# Fitting a minibinder to the sheet of an NTF2 family protein

A β-sheet poses an awkward problem for a helical binder. Most of its backbone hydrogen bonds are already satisfied, so a partner must rely largely on side chains, covering the nonpolar ones without stranding their polar neighbours. The site studied here, on a nuclear transport factor 2 (NTF2) family protein from Actinomycetes, mixed both kinds across its strands and adjoining loops.

Target sequence: MASTDGGHRHEHAAGSGAPLPAHATPFDNHSVEHGPESVVRSYYELVDANRVEDMLALFDDQAIYRRPGYEPLNGKSMLRSFYNGVRVIEHGSHQITCVIKQDRSAAVVGCFEGKLKSGSQVNVRFSDFFSLNEQGLITERDTFFFTPSI

Starting 68-residue minibinder: METEKEIEALYTWLRMYINMKSSDKKRLKKIVKKVFLGKSFDDFIDFVLDLPDISLEEFKEYVKGVEQ

A model of the two together, with the target as the first chain:
């Protein structure tokens, strides 16, 4: 069977859809200081829980998301469309190996493990770089993958 | 001072850099230099290119020796 590339370059931390257990507790942003690390960890928790609107609330209205193979996603409207429109991931989670913060920035190294709706497993190592404004909102996210594509 | 995680992240980014496509290399280099250890990243690119099989532990020893 001829397999195309697994779609676009969209196997990243895009929303994990459907089979999550029922939500147990609300996400709580107060448990950590307003530093970049806590905001970044909240991003991954919310996106893994498919809580798209709560996750988007971490972003500035003019935030830019840059990722390999695509033009920049400019602004929260485009981000919302991206996170709600990506349905290739059935479920998944981010495992964060480390977070390095400096000033209003955070660099993340981790891996994403998940399952596509096609039934295929996904495991990719990645790095994300986040910039925050003085209000603690994400203004930039830049994603890189460790494993090069051919 | 608490640079162990920073050294490990730097090693990871250097290994990503040498293994990625040319278009992504420029973007990664720019962002790392903007946010973290910009001159260190440039200095270490040539070192890792000369020793592409260097282990994390060997890299840590090199970095600690340079910082002395």
């Amino acid at each position: 069977m001829a397999s195309t590339d697994g779609g676009h370059r969209h196997e990243h931390a895009a929303g994990s859809g459907a089979p999550l257990p029922a939500h147990a507790t609300p996400f709580d942003n107060h448990s950590v200081e307003h530093g970049p690390e806590s905001v970044v960890r909240s991003y991954y928790e919310l996106v893994d829980a498919n809580r798209v609107e709560d996750m988007l609330a971490l972003f500035d209205d003019q935030a830019i998301y840059r990722r390999p193979g695509y033009e920049p996603l400019n602004g929260k409207s485009m981000l919302r469309s991206f996170y709600n429109g990506v349905r290739v991931i059935e479920h998944g989670s981010h495992q964060i190996t480390c977070v390095i913060k400096q000033d209003r920035s955070a660099a993340v190294v981790g891996c994403f493990e998940g399952k596509l709706k096609s039934g295929s497993q996904v495991n990719v190592r990645f790095s994300d770089f986040f910039s925050l404004n003085e209000q603690g909102l994400i203004t930039e996210r830049d994603t890189f993958f460790f494993t090069p594509s051919i | 001072m608490e640079t162990e995680k920073e050294i490990e992240a730097l090693y990871t980014w250097l290994r990503m850099y040498i293994n990625m496509k040319s278009s992504d290399k420029k973007r990664l280099k720019k962002i790392v230099k903007k946010v973290f250890l910009g001159k260190s990243f440039d200095d270490f690119i040539d070192f890792v290119l000369d020793l592409p099989d260097i282990s994390l532990e060997e890299f840590k020893e090199y970095v600690k020796g340079v910082e002395q």

All structures and outcomes were computational predictions, assessed at the interface rather than measured. Each step mutated the working design, meaning the best binder so far, and was compared with it.

## 1. W13F

The binder carrying W13F was predicted to bind far worse than the working design. Its Trp13, in helix 1, had rested against target Ala107, Val109 and Phe129 and hydrogen-bonded to Ser127. Phenylalanine is smaller and lacks the indole NH, so either difference may have mattered, but the variant could not be placed reliably. Trp13 stayed.

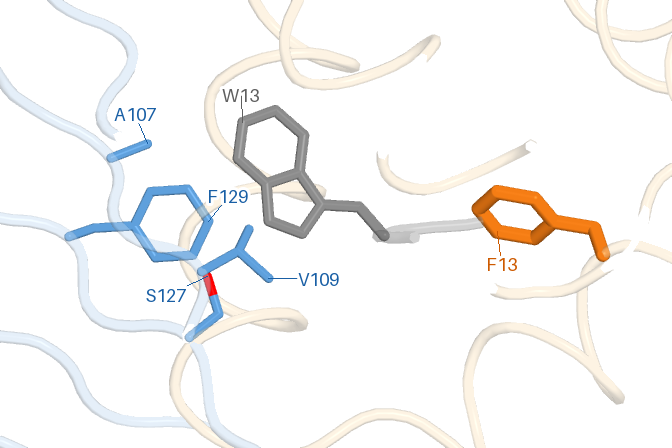
W13F laid onto the earlier pose, with the old side chain gray, the new one orange, and target Ala107, Val109, Ser127 and Phe129 blue. Only one of the repeated predictions is pictured each time, with dashes for its possible hydrogen bonds; a bond that most other predictions lack is treated as absent in the text.

## 2. T12V

With T12V, predicted affinity was neither raised nor lowered. Binder Thr12 had only grazed target Val109, Arg125 and Phe146, whereas valine settled against Val109. Exchanging a hydroxyl for a methyl apparently added little here, and threonine was retained.

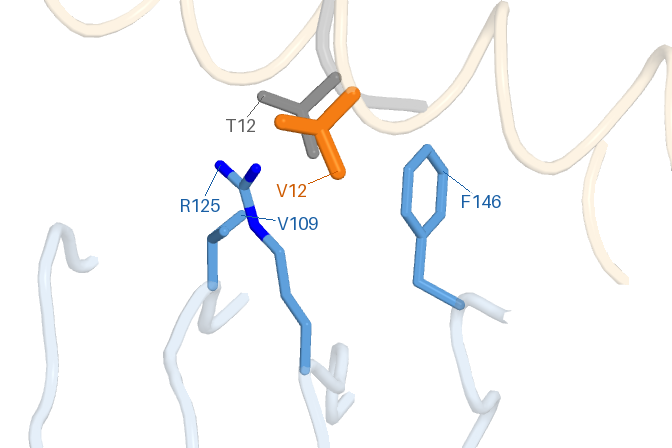
T12V beside target Val109, Arg125 and Phe146.

## 3. L28G

Following L28G, the modelled complex was far less stable. Leu28, in the binder's second helix, had lain against target Phe129 and Phe144, and the variant had no dependable binding position. Glycine probably both uncovered those rings and weakened the helix. The mutation was dropped.

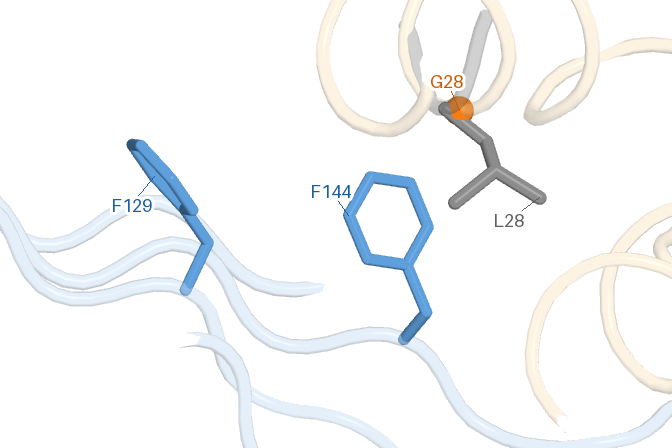
L28G with target Phe129 and Phe144.

## 4. E6Q

The E6Q variant matched the working design in predicted binding. Glutamine leaned on target Ile100 as binder Glu6 had, suggesting that this contact did not need the charge. Binder Trp13 lost its contact with target Val109 at no evident cost. Glu6 remained.

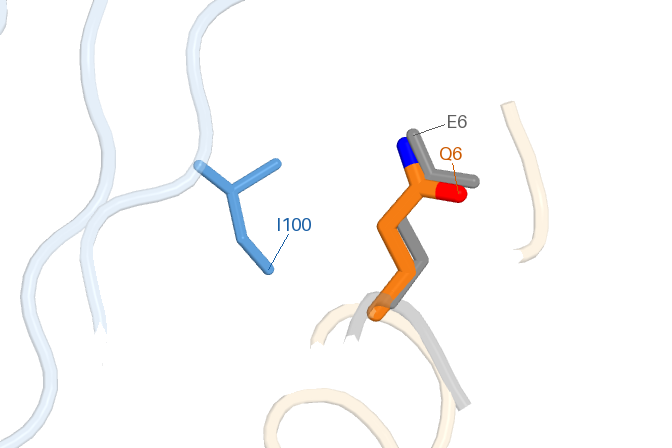
E6Q next to target Ile100.

## 5. I31A

I31A raised the predicted affinity and was carried forward. Binder Ile31, in helix 2, had met target Phe129, Asp142 and Phe144, while alanine reached only Phe129. Hydrogen bonds appeared elsewhere, from binder Lys5 to the target's Val99 backbone, from binder Lys34 to target Ser131, and between the binder's Leu37 backbone and target Gln102. The smaller, helix-favoring residue may have let the whole binder seat better.

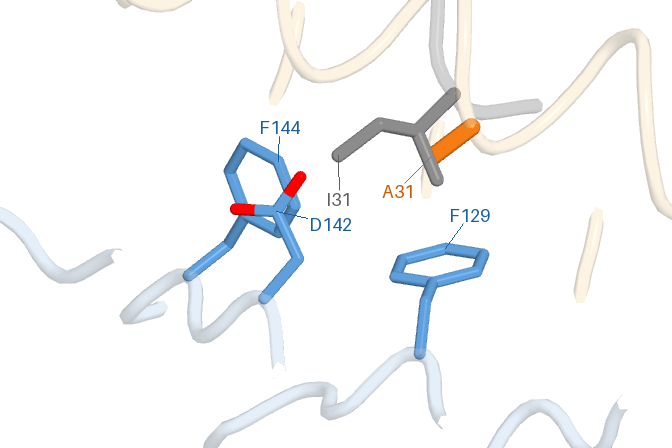
I31A with target Phe129, Asp142 and Phe144.

## 6. E2L/S40H/L51N

After E2L/S40H/L51N, the computed complex was more stable, and all three mutations joined the working design. None of these positions, 2 and 51 in loops and 40 in helix 3, touched the target consistently before or after.

Elsewhere, binder Lys34 gained a salt bridge with target Glu140, and the hydrogen bond from binder Lys5 moved from the backbone of target Val99 to that of Thr97. Binder Met16 exchanged target Phe145 for Phe126, and binder Val35 left target Phe129. The benefit was presumably indirect and could not be assigned to one mutation.

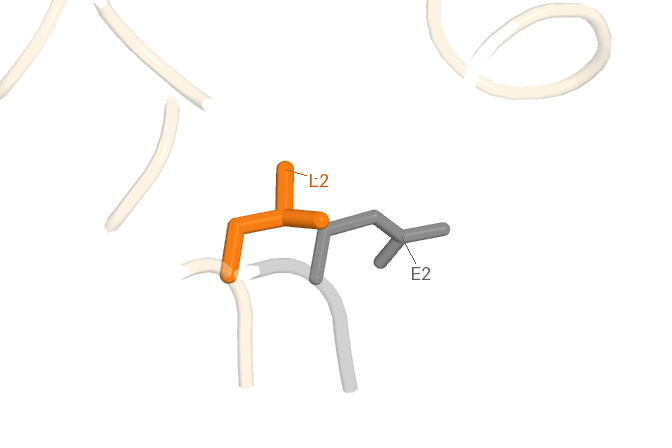
E2L, with no target residue near enough to be drawn.

## 7. L37I

Carrying L37I, the binder was expected to bind about as well as before. Both isomers, in helix 3, contacted target Ile100, so branching seemed unimportant. The hydrogen bond from binder Lys5 to target Thr97 disappeared without a clear penalty. Leucine was kept.

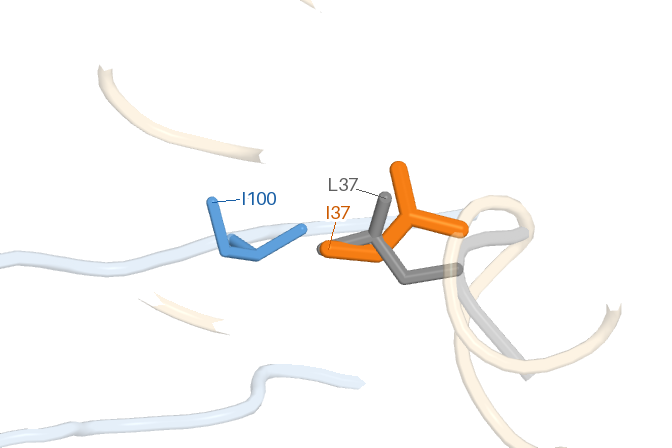
L37I beside target Ile100.

## 8. F36G

With F36G, computed affinity rose, making this the new working design. In a binder loop, Phe36 had pressed against target Ile100 and hydrogen-bonded through its backbone to Gln102, which glycine merely brushed.

Binder Thr12 and Val35 gained contact with target Val109 and Phe129, respectively. Val35 left target Ile100, and binder Lys5 and Lys34 lost their hydrogen bonds to target Thr97 and Ser131. Removing the bulky ring may have allowed the helices to settle more favorably.

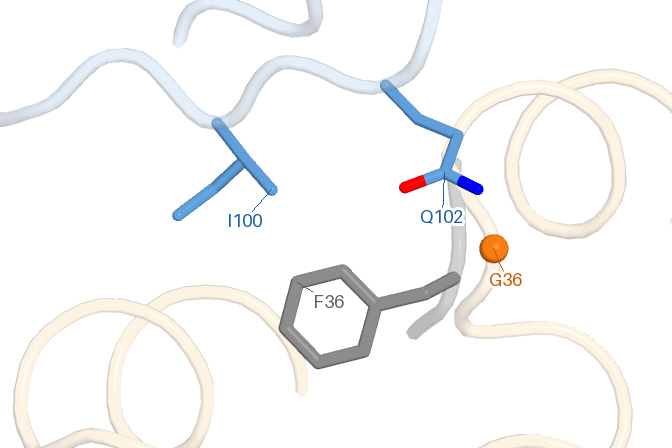
F36G with target Ile100 and Gln102.

## 9. R27K

Following R27K, the predicted complex was about equally stable. Binder Arg27, in helix 2, had contacted target Arg66, Asp142 and Phe144, forming a salt bridge with Asp142 and a hydrogen bond to the Thr143 backbone. Lysine retained only Phe144, and binder Arg15 lost target Phe146. The contacts did not explain why these losses cost so little. Arg27 stayed.

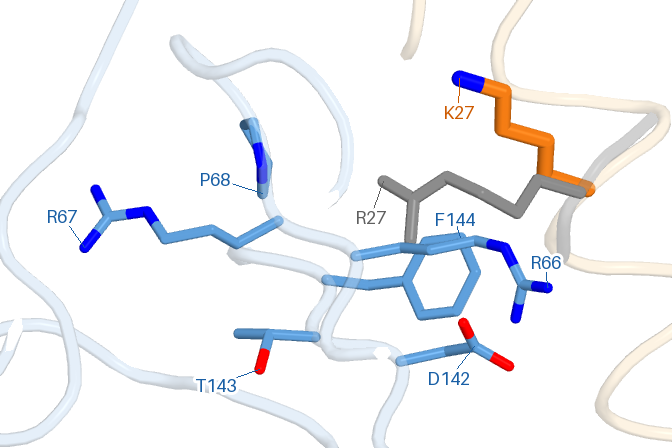
R27K among target Arg66, Asp142, Thr143 and Phe144.

## 10. G36Q

The binder bearing G36Q equalled the working design in modelled binding and was not adopted. Glutamine lay against target Gln102, while binder Met16 gained target Phe145 and binder Val35 lost target Phe129. Since glutamine served as well as glycine, the gain in step 8 probably came from removing phenylalanine rather than from glycine's flexibility.

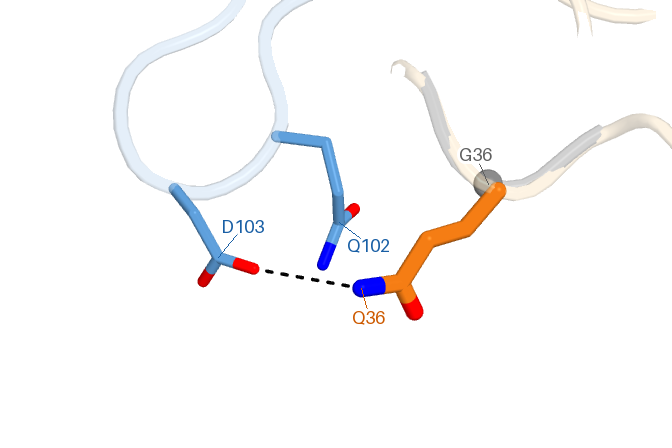
G36Q near target Gln102 and Asp103.

## 11. T12L

T12L left the predicted affinity essentially unchanged. The longer side chain reached target Arg125 and Phe146 instead of Val109, and binder Met16 traded target Ser127 for Phe145. As with valine, a more hydrophobic residue brought no net advantage, so Thr12 remained.

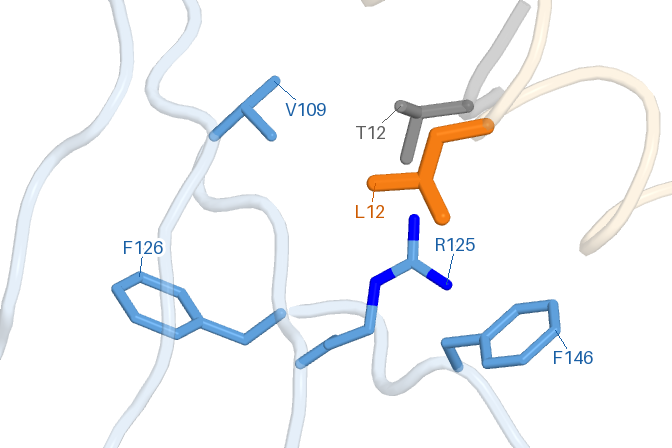
T12L with target Val109, Arg125, Phe126 and Phe146.

## 12. W13S

After W13S, the complex was predicted to be much less stable, and the mutation was discarded. Serine only skimmed target Phe129, giving up tryptophan's contacts with Ala107 and Val109 and its hydrogen bond to Ser127. A new hydrogen bond from binder Glu8 to target Thr97 and contact between binder Met16 and target Phe145 did not compensate. A small hydroxyl group apparently could not replace the broad indole.

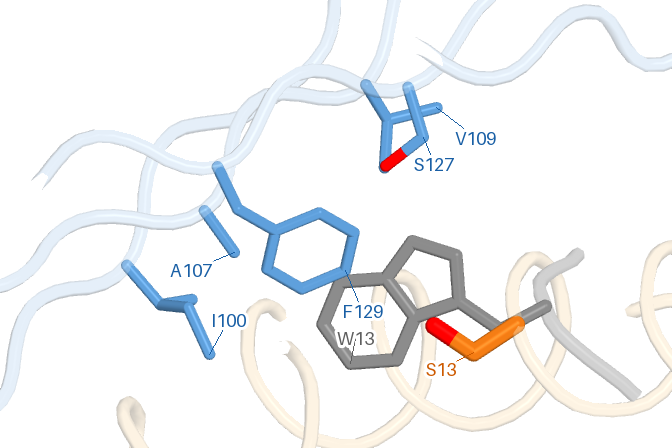
W13S with target Ile100, Ala107, Val109, Ser127 and Phe129.

## 13. K5E/W13A/M16F

The K5E/W13A/M16F variant fell far short of the working design in predicted binding and was set aside. Binder Glu5 still touched target Cys98. Binder Ala13 met target Phe129 and Phe144 but lost Ala107, Val109 and Ser127. Binder position 16 shifted from target Phe126, Ser127 and Phe146 to Pro68, Phe144, Phe145 and Pro148.

Binder Thr12, Arg15 and Arg27 also lost packing against target Val109, Phe146 and Asp142, respectively. Removing tryptophan was a plausible cause given steps 1 and 12, although the mutations were not separated.

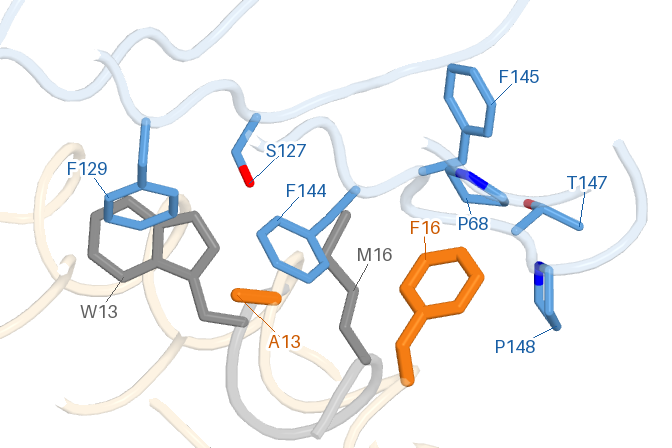
M16F and W13A, with the old binder laid onto the new pose, near target Pro68, Ser127, Phe129, Phe144, Phe145 and Pro148.

## 14. R15V

With R15V, modelled affinity held level. Valine contacted Phe146 in a target loop, as binder Arg15 had, and binder Lys5 regained its hydrogen bond to the target's Val99 backbone. The ring seemed to need only some hydrocarbon beside it, with the positive charge optional. Arg15 was retained.

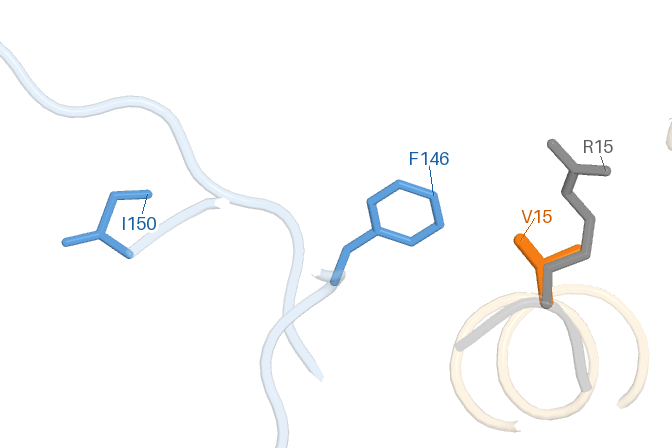
R15V beside target Phe146 and Ile150.

## 15. V35G

Following V35G, the computed complex was less stable. Binder Val35, in helix 2, had covered target Ser105, Ala106, Ala107 and Phe129, whereas glycine scarcely reached Gln102 and Ser105. Binder Arg15 also lost target Phe146. This patch of mostly small residues probably needed a projecting side chain to fill the space above it, and valine stayed.

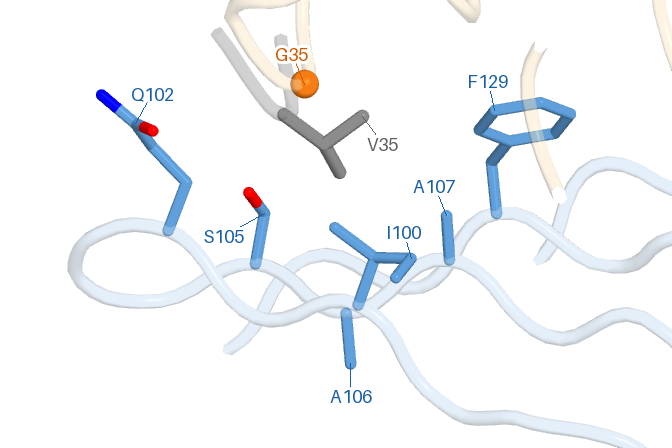
V35G with target Gln102, Ser105, Ala106, Ala107 and Phe129.

## 16. R15L/N19D/L28I

The binder carrying R15L/N19D/L28I was predicted to match the working design and was not taken forward. Its Leu15 kept the contact with target Phe146, its Asp19 lost asparagine's faint approach to target Thr147 and Ile150, and its Ile28 held target Phe144 but not Phe129. Binder Met16 and Met20 gained target Phe145 and Phe144, respectively. Unlike glycine, isoleucine appeared tolerable at position 28, though opposing effects could have cancelled.

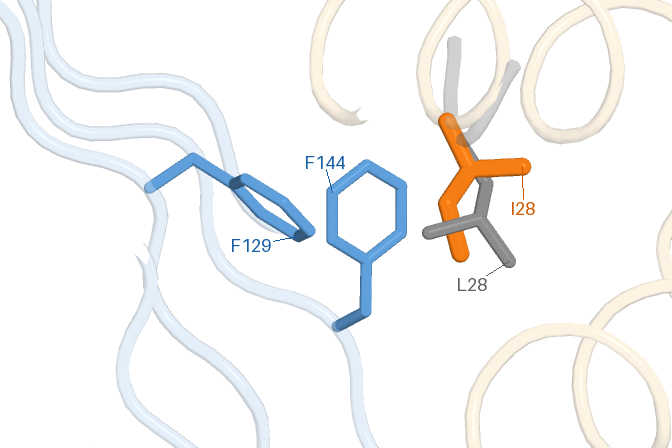
L28I with target Phe129 and Phe144.

## 17. V35I

V35I neither raised nor lowered the expected affinity. Isoleucine covered target Ser105, Ala106, Ala107 and Phe129 just as valine had, and binder Lys34 recovered its hydrogen bond to target Ser131. Valine seemed already large enough for this patch and was kept.

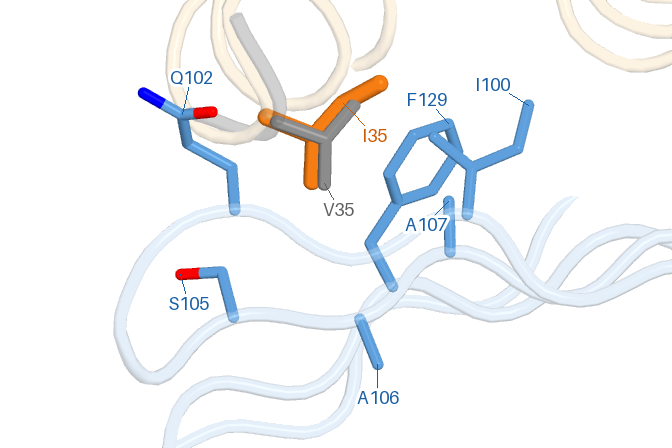
V35I with target Ser105, Ala106, Ala107 and Phe129.

## 18. L14K/N19Q/E67Q

After L14K/N19Q/E67Q, the modelled complex was far less stable, and the set was rejected. Binder positions 14 and 67 had no lasting target contact in either form, binder Gln19 only grazed target Thr147, and binder Met16 gained target Phe145. These contacts did not account for the loss. A charge replacing Leu14 might have disturbed the binder's own fold, but no variant isolated it.

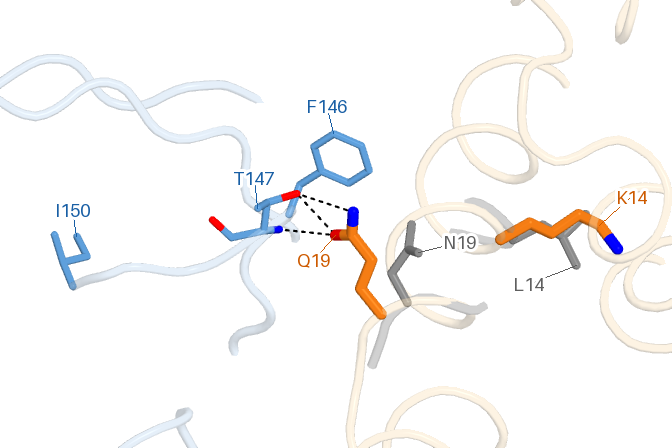
N19Q and L14K, shown with target Phe146, Thr147 and Ile150.

## The resulting design and what the target favored

The best design overall was that of step 8, carrying E2L/I31A/F36G/S40H/L51N. It was predicted to bind far better than the start, with a confidently modelled interface.

Final sequence: MLTEKEIEALYTWLRMYINMKSSDKKRLKKAVKKVGLGKHFDDFIDFVLDNPDISLEEFKEYVKGVEQ

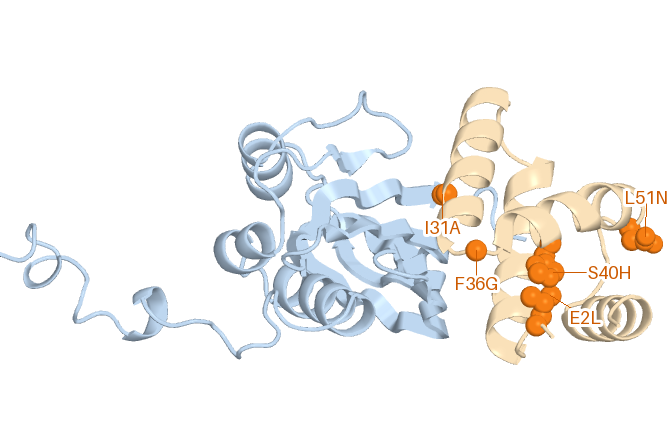
The whole final complex, with the target pale blue, the binder pale orange and the side chains that differ from the start as orange spheres.

The predictions favored a nonpolar face on binder helices 1 and 2, centred on target Phe129 and Phe144. The clearest preference was for tryptophan at binder position 13, combining broad packing with a hydrogen bond to target Ser127. Binder positions 28 and 35 called for branched aliphatic side chains: leucine, or possibly isoleucine, at 28, and valine or isoleucine at 35. Binder Met16 and Val32 completed this face, although neither was tested alone.

Less bulk was favored nearby, with alanine preferred to isoleucine at binder position 31, and glycine or glutamine to phenylalanine at 36. Binder positions 6, 12, 15, 27 and 37 tolerated the substitutions tried. Salt bridges joined binder Arg27 and Lys34 to target Asp142 and Glu140, respectively, but the first appeared dispensable and the second was not probed. The predictions argued against replacing Trp13, even with phenylalanine, against glycine at 28 or 35, and against the combination L14K/N19Q/E67Q, despite its minimal contact with the target.